# Substitutions in a minibinder against Immunity protein 22

The target was Immunity protein 22 from Flavobacteriales.

Target sequence: MSKENNKIYISNSPFTNGHKIVDFVWSARLDEDFELWMDFHLETDKYDEEEEYKDDLDEIDDISEENAEKQLWINYDHCTISSTFWNNKGIKIENFKDLDFNNLNNKTILVDELPVDLENTKDLAFGISMLGNDTIANHEITFIDTKEVGVFDIKWKGKIANTYLGETDFDYDFYVYMKNIRFAGIKINPNLEKKQVVEFFKSNSIHFVDFELIDANEFELENYVIKLKK

Starting binder sequence: GFPVDLSLLSPEEKLDHFLDLILVLKVYFHRWNRKHPGEAFSSKDELIDSEVFRRQFSQYFVSDEDLEEFIAWLKRRRARR

A model of the two together, with the target as the first chain:
């Protein structure tokens, strides 16, 4: 059976039809040491959004293991995978040419290949909430050109361990194929001065910049954002 | 899936959280026994009294005091059955 676009499919899940992704952000950030990081954030719809109503008459103490797990997933609402929401590492960009959109077509990024250190999950590129504080790793992220600058299909595969329930094996495979994802821009660390940022980008990339530097307005108190020009 | 501070919850919210943890207990008991047949628990009550349980369930609360509140509540609920 072919998988639908704009959904996440999680093997060994009690839900087999996948989950619609309702928020997907591809971005980057420049940290206070002038290191560049690639970031992704996704959130699904509710786990039971596409389920038909069912009347569960079982007492909680008599519920089957399968129905208990399904209800537990529903109680945790939806899945979030993110490098930004819990301040995980993201994907380090060692060479600014790696943000050259002409060089991304059919490029595959591998990050957090197994085995990983389950005692230091903040050091991983991404965090996950599936049934709670679970662990996600072994990512394979592929960019597929759409002919529009800064817009790609993104194929993302990897593995999940249900560490919230004490499991350490990465028994869940996940698969995502997102259509027409536009790069959202580069978020600038608030400790950096505008002059430093402008000089940094000037110094490092004729090949890098189809972006404009956008000042945060006085009410947001946020970083400068570099966004893709049309 | 983050540790919960029971002092921040209404009585109704606390009950809902405790009922969610009964689901966790049920799933954990069956998964543990399947994965560790040489160390299987004969009942959920045996598991609740174990260090295995305390290690696993401490992560759901911000303090040991909150974990002990859940354990006391859980034991009272199970005794009424």
């Amino acid at each position: 059976m072919s998988k639908e676009n704009n959904k996440i499919y999680i093997s060994n899940s009690p839900f087999t039809n996948g989950h619609k992704i309702v928020d997907f952000v591809w971005s980057a950030r420049l940290d206070e040491d002038f290191e560049l990081w690639m970031d992704f954030h996704l959130e699904t719809d509710k786990y039971d959004e596409e389920e038909e109503y069912k009347d569960d008459l079982d007492e909680i103490d008599d519920i089957s293991e399968e129905n208990a797990e399904k209800q537990l997933w529903i109680n945790y609402d939806h899945c979030t995978i993110s490098s930004t929401f819990w301040n995980n590492k993201g994907i380090k960009i060692e060479n600014f040419k790696d943000l050259d959109f002409n060089n991304l077509n059919n490029k595959t990024i591998l990050v957090d290949e197994l085995p990983v250190d389950l005692e230091n999950t903040k050091d991983l590129a991404f965090g996950i909430s599936m049934l709670g504080n679970d662990t996600i790793a072994n990512h394979e992220i592929t960019f597929i050109d759409t002919k529009e600058v800064g817009v790609f299909d993104i194929k993302w595969k990897g593995k999940i361990a249900n560490t919230y329930l004490g499991e350490t094996d990465f028994d869940y495979d996940f698969y995502v194929y997102m259509k027409n994802i536009r790069f959202a821009g580069i978020k600038i660390n608030p400790n950096l001065e505008k002059k430093q940022v402008v000089e940094f980008f000037k110094s490092n990339s004729i090949h890098f910049v189809d972006f404009e530097l956008i000042d945060a307005n006085e009410f947001e108190l946020e970083n400068y954002v570099i966004k893709l020009k049309k | 899936g983050f540790p919960v501070d029971l002092s921040l919850l209404s009585p109704e919210e606390k009950l809902d959280h405790f009922l969610d943890l009964i689901l966790v207990l049920k799933v954990y008991f069956h998964r543990w026994n399947r994965k560790h047949p040489g160390e299987a628990f004969s009942s959920k009550d045996e598991l609740i009294d174990s260090e295995v349980f305390r290690r696993q369930f401490s992560q759901y609360f911000v303090s040991d005091e909150d974990l002990e509140e859940f354990i006391a509540w859980l034991k009272r609920r199970r005794a009424r059955r």

All structures and binding outcomes described here were predicted by computation, and none was measured.

## Round 1: R31L

In binder helix 1, R31 formed salt bridges with target E69 and E167 and hydrogen bonds with N162 and Y172. With R31L, computed binding went down sharply, and the starting design remained the template for further substitutions. The variant could not be placed reliably on the target. Short, branched leucine may have fitted poorly where arginine's long, flexible chain had reached.

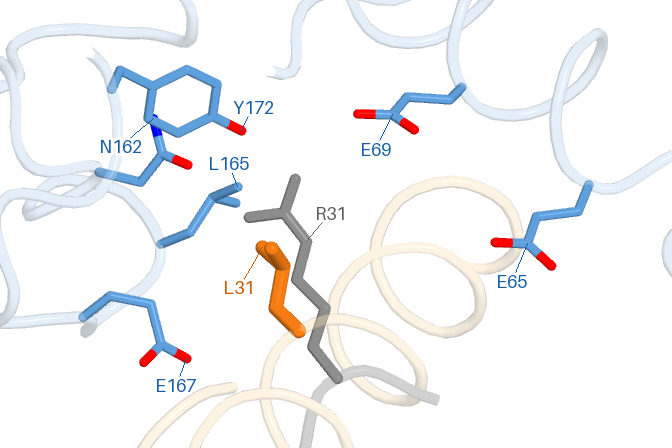
R31L, with the old side chain in gray, the new one in orange, and target residues including E69, N162, E167 and Y172 in blue. Each close-up shows one of several predicted models, with close polar atoms joined by dashes; the text follows the consensus of the predictions, so the two can differ.

## Round 2: F2G

F2G removed the ring from a binder loop residue that had no stable target contact. Computed binding went up, and the variant became the template. G2 made no lasting contact either, although binder K26 now lay against target A68. The contacts did not clearly explain the gain.

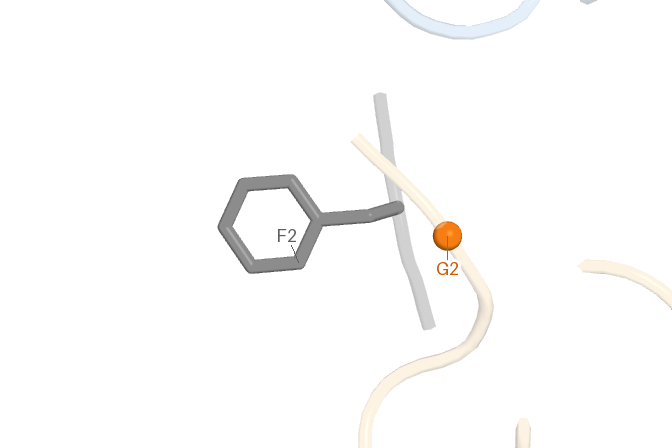
F2G, with no target residue near enough to be drawn.

## Round 3: K35Y

K35, in binder helix 1, formed a salt bridge with target E167. Substituting tyrosine sent computed binding far down, so K35 was kept. Y35 only grazed E167, and binder L23 and V24 lost their packing against target L72. A neutral ring probably suited this acidic loop less well than a positive charge.

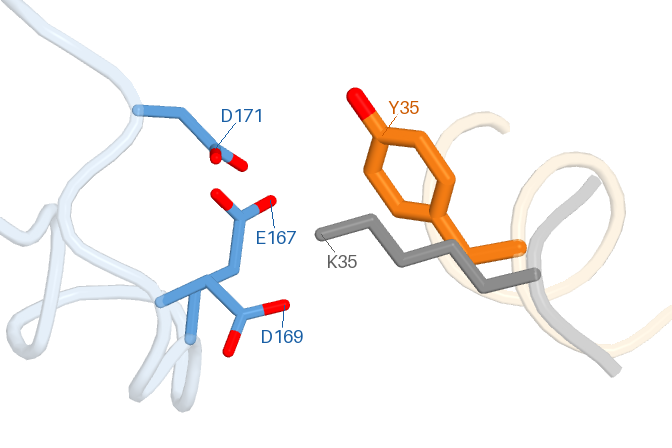
K35Y beside target E167, D169 and D171.

## Round 4: V27F

V27F enlarged a binder helix 1 residue that rested against target A68, E69 and L165. Computed binding dropped steeply, and the template was unchanged. No dependable bound arrangement emerged, suggesting that the site had too little room for a phenyl ring.

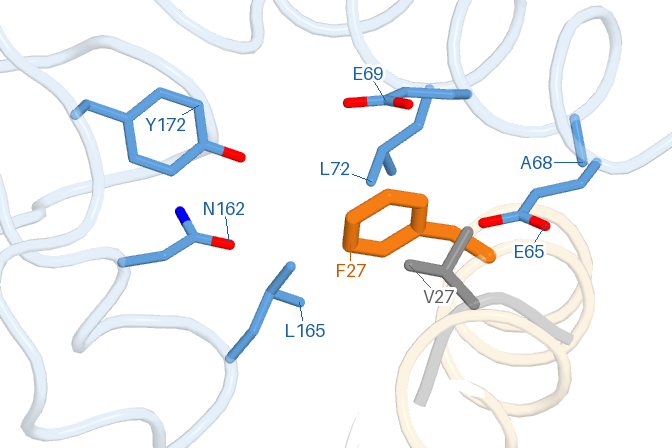
V27F among target residues including A68, E69, L72 and L165.

## Round 5: Y60W

From binder helix 3, Y60 packed against target Y164 and hydrogen-bonded to its backbone. Y60W brought a large fall in computed binding and was discarded. Tryptophan preserved the packing but not the hydrogen bond, so the loss of the tyrosine hydroxyl, or the added bulk, was a plausible cause.

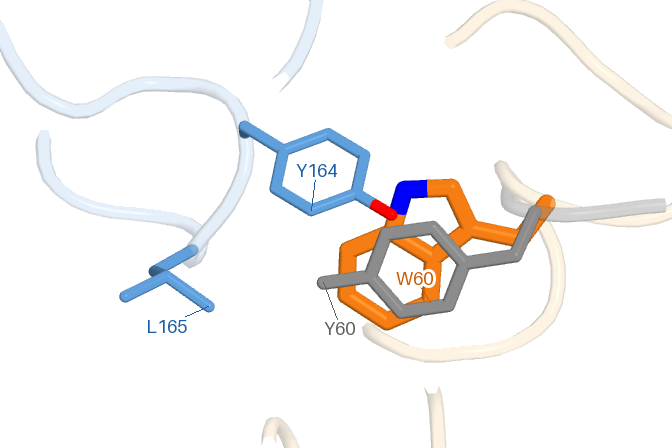
Y60W next to target Y164 and L165.

## Round 6: Y28I

Y28I put a smaller, aliphatic side chain in binder helix 1, where tyrosine had leaned on target L165. Computed binding rose, and the substitution entered the template. I28 scarcely reached L165, but binder F29 and K44 gained contacts with target E65, and binder W73 with target L57. Other contacts disappeared, including the salt bridge from binder R34 to target E65. The benefit may have come from a shift in how the binder sat.

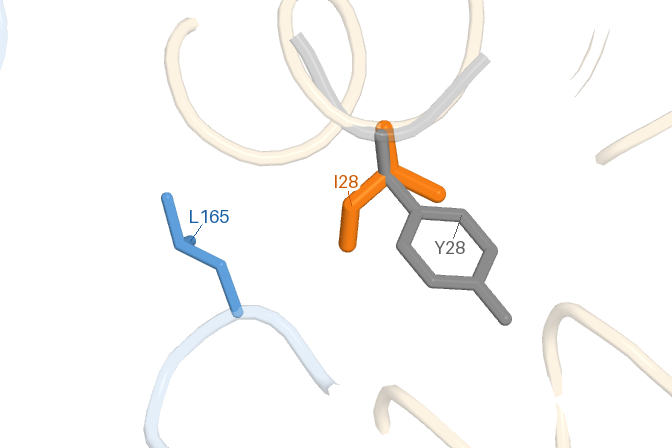
Y28I alongside target L165.

## Round 7: D20N

D20, in binder helix 1, hydrogen-bonded to target Y53 and N75 and packed against Y53 and Y76. D20N left computed binding essentially level and was not adopted. The neutral amide hydrogen-bonded to target N75 and Y76, which suggested that the negative charge was dispensable here.

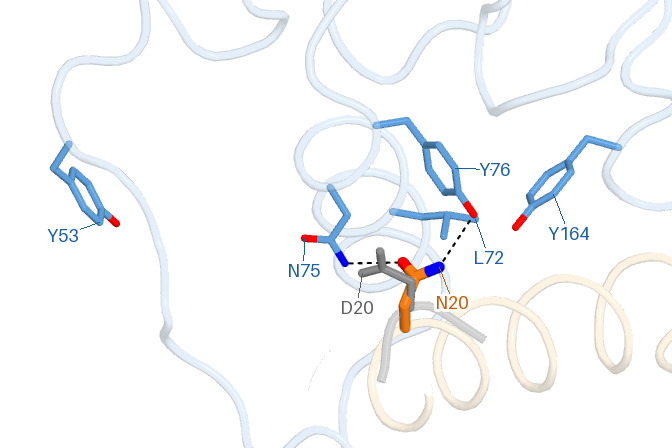
D20N with nearby target residues, including Y53, N75 and Y76.

## Round 8: V27G

V27G removed the binder side chain that, in this template, touched target A68 and E69. Computed binding went down by a wide margin, so valine stayed. The variant's position on the target was uncertain. Glycine probably left a gap and may have loosened the helix. Together with V27F, this pointed to a site suited to a compact side chain.

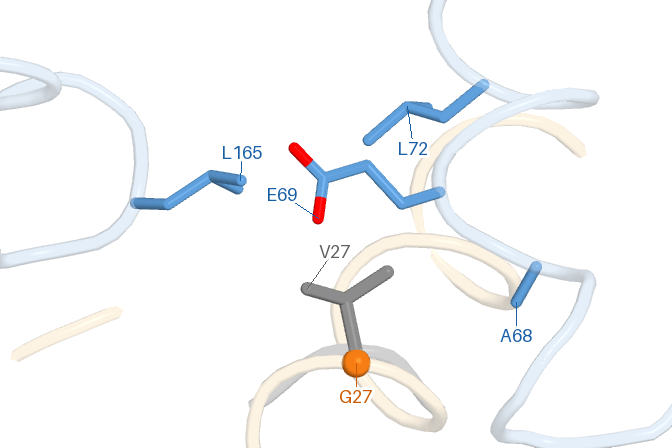
V27G laid onto the template's pose, with target A68, E69, L72 and L165.

## Round 9: Q56F

Q56, in binder helix 3, made a hydrogen bond to the backbone of target Y164. Phenylalanine in its place lowered computed binding greatly and was not retained. F56 lay against target G166, while binder D20 lost contact with target Y53. Nonpolar packing apparently could not replace the amide's bond to the backbone.

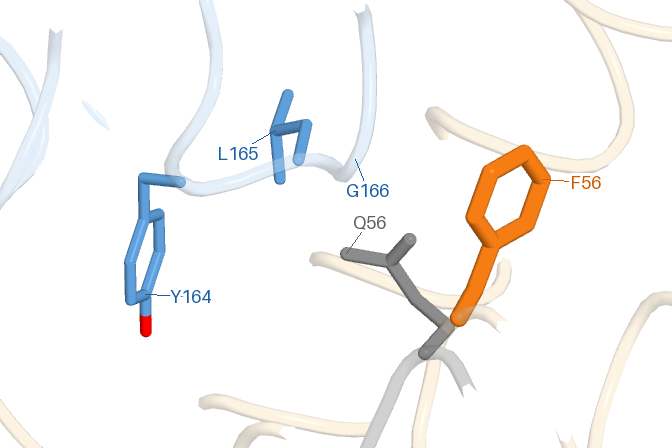
Q56F near target Y164, L165 and G166.

## Round 10: L15Q, L21R and R77H

In binder helix 1, L15 had no persistent target contact, and L21 only brushed target Y76 and Y164. Binder R77, in helix 4, formed a salt bridge with target D61, packed against L57 and hydrogen-bonded to the L57 backbone. With L15Q, L21R and R77H together, computed binding went down, and the template stood.

Q15 remained without a partner, R21 hydrogen-bonded to target Y76, and H77 touched target L57 and hydrogen-bonded to D61. Losing the salt bridge, or leucines that may have supported the fold, could have been responsible, but no substitution was tested alone.

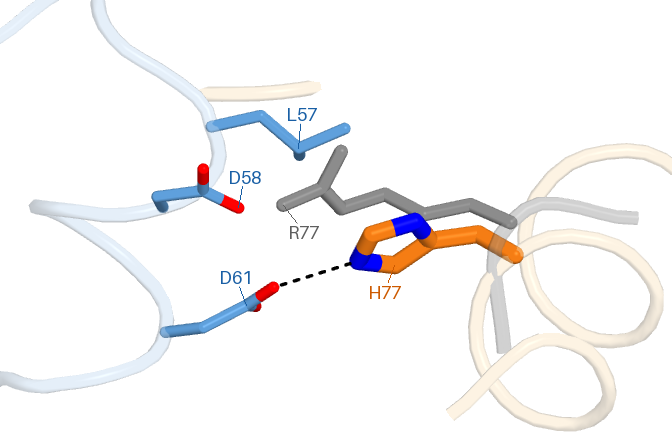
R77H with target L57, D58 and D61.

## Round 11: D20I, V24E and Q59V

Binder D20 contacted target Y53, N75 and Y76, and binder V24 sat against target L72 and L165. Q59, in binder helix 3, lightly touched target T163 and Y164. Combining D20I, V24E and Q59V drove computed binding far down, and none was kept. The modelled complex was too uncertain to assign contacts. A charge placed between leucines and the loss of hydrogen bonding at position 20 were both plausible causes, but they could not be separated.

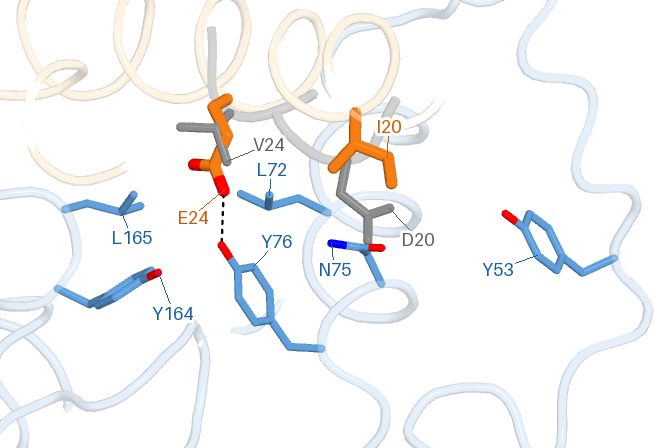
D20I and V24E among target residues including Y53, L72, N75, Y76 and L165.

## Round 12: I28F, F29Y and Y60F

Binder I28 made marginal contact with target L165, binder F29 lay against target E65, and binder Y60 held target Y164 through packing and a backbone hydrogen bond. Computed binding fell heavily with I28F, F29Y and Y60F, leaving the template as it was. F28 packed against L165, Y29 had no stable contact, and F60 touched Y164 without the hydrogen bond. That loss echoed Y60W and may have contributed, although the other substitutions could also have mattered.

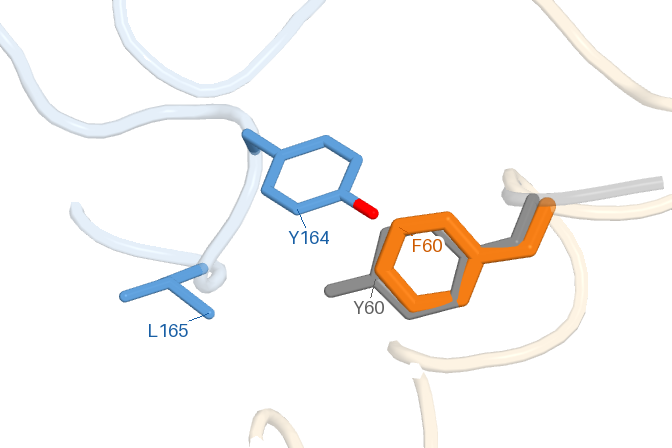
Y60F beside target Y164 and L165.

## Round 13: E68D

E68D shortened an acidic side chain in binder helix 4 that had no regular contact with the target. Computed binding declined, and E68 was retained. D68 also lacked a target partner, while binder F29 lost its contact with target E65. The contacts offered little explanation, though aspartate's lower helix propensity may have played a part.

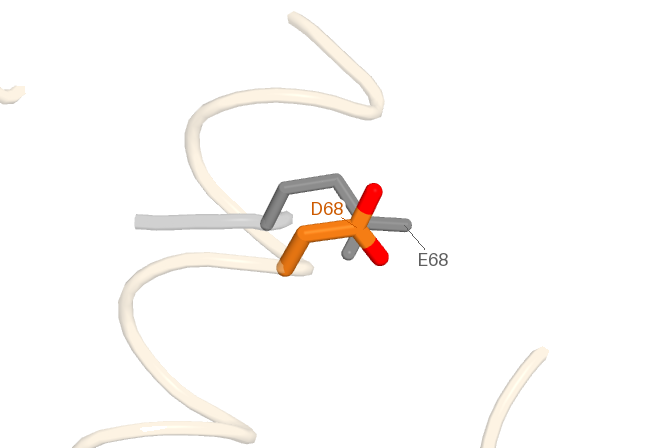
E68D, with no target residue within drawing range.

## Round 14: D20N, K26T and I28F

Binder K26, in helix 1, hydrogen-bonded to the backbone of target I60, D61 and I63 and packed against E65 and A68. Binder D20 still met target Y53, N75 and Y76, and binder I28 skimmed target L165. With D20N, K26T and I28F, computed binding went up, and all three joined the template.

N20 hydrogen-bonded to target N75 and Y76, T26 nestled against target I63 and A68, and F28 hardly touched L165. Binder R34 regained its salt bridge with target E65, and binder D16 no longer sat near the like-charged target D55. Closer packing and less repulsion may have helped. D20N alone had been neutral, so the gain probably involved K26T, I28F or their combination with it.

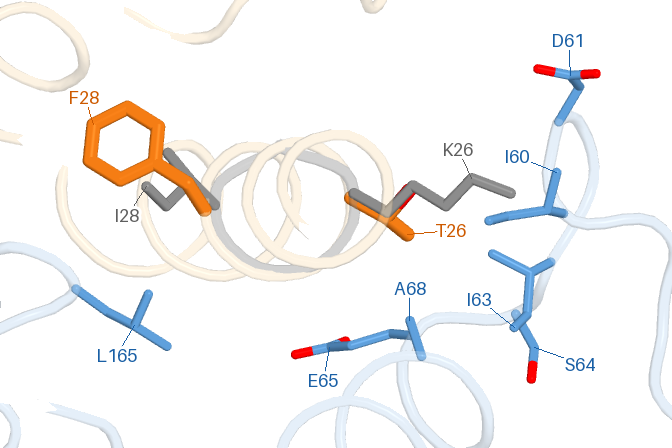
K26T and I28F with target residues including I63, E65, A68 and L165.

## Round 15: R31M

Binder R31 still paired with target E69 and E167 and hydrogen-bonded to N162 and Y172. After R31M, computed binding held about steady, and the template kept arginine. M31 packed against E167 without those polar bonds, and binder K35 lost its contacts with E167. Set beside R31L, this suggested that a long, unbranched side chain mattered more than charge, although the two were tested on different templates.

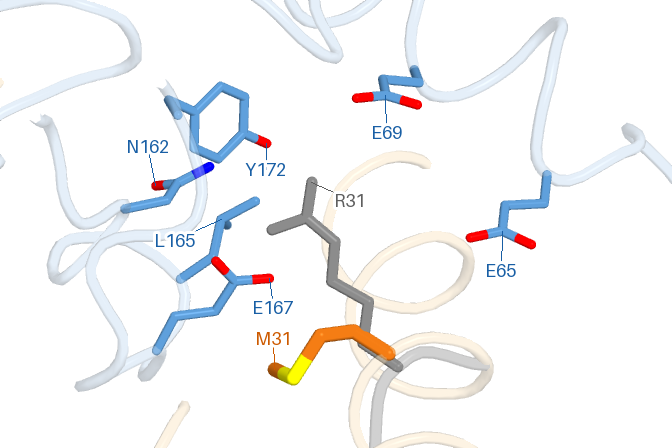
R31M amid target residues including E69, N162, E167 and Y172.

## The design carrying F2G, D20N, K26T and Y28F

The round 14 template ranked highest, with computed binding far above that of the starting design and a confidently predicted interface.

Final binder sequence: GGPVDLSLLSPEEKLDHFLNLILVLTVFFHRWNRKHPGEAFSSKDELIDSEVFRRQFSQYFVSDEDLEEFIAWLKRRRARR

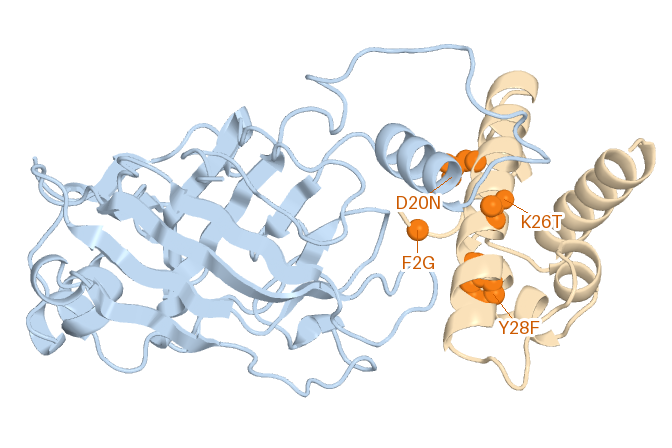
The final complex, with the target in pale blue, the binder in pale orange and the side chains that differ from the start as orange spheres.

## What the predictions favored

Binder helix 1 carried most of the modelled interface. Its nonpolar L19, I22, L23, V24 and V27, together with T26, covered a target surface that included I60, I63, A68, L72 and L165. Position 27 favored compact valine, and position 20 accepted either aspartate or asparagine as a hydrogen-bonding partner for target N75.

Around that surface, basic side chains met the target's acids. Binder R34 paired with target E65, binder K35 with target E167, D169 and D171, and binder R77 and R81 with target D61 and D62. Position 31 favored a long, flexible side chain, either arginine or methionine. In binder helix 3, the predictions preferred Q56 and Y60, whose polar groups bonded to the backbone of target Y164.

The binder substitutions to avoid, by these predictions, were phenylalanine or glycine at 27, leucine at 31, tyrosine at 35, aspartate at 68, and those that removed the hydrogen bonds from 56 or 60. A charge at 24 was also suspect, though it was tested only alongside other changes.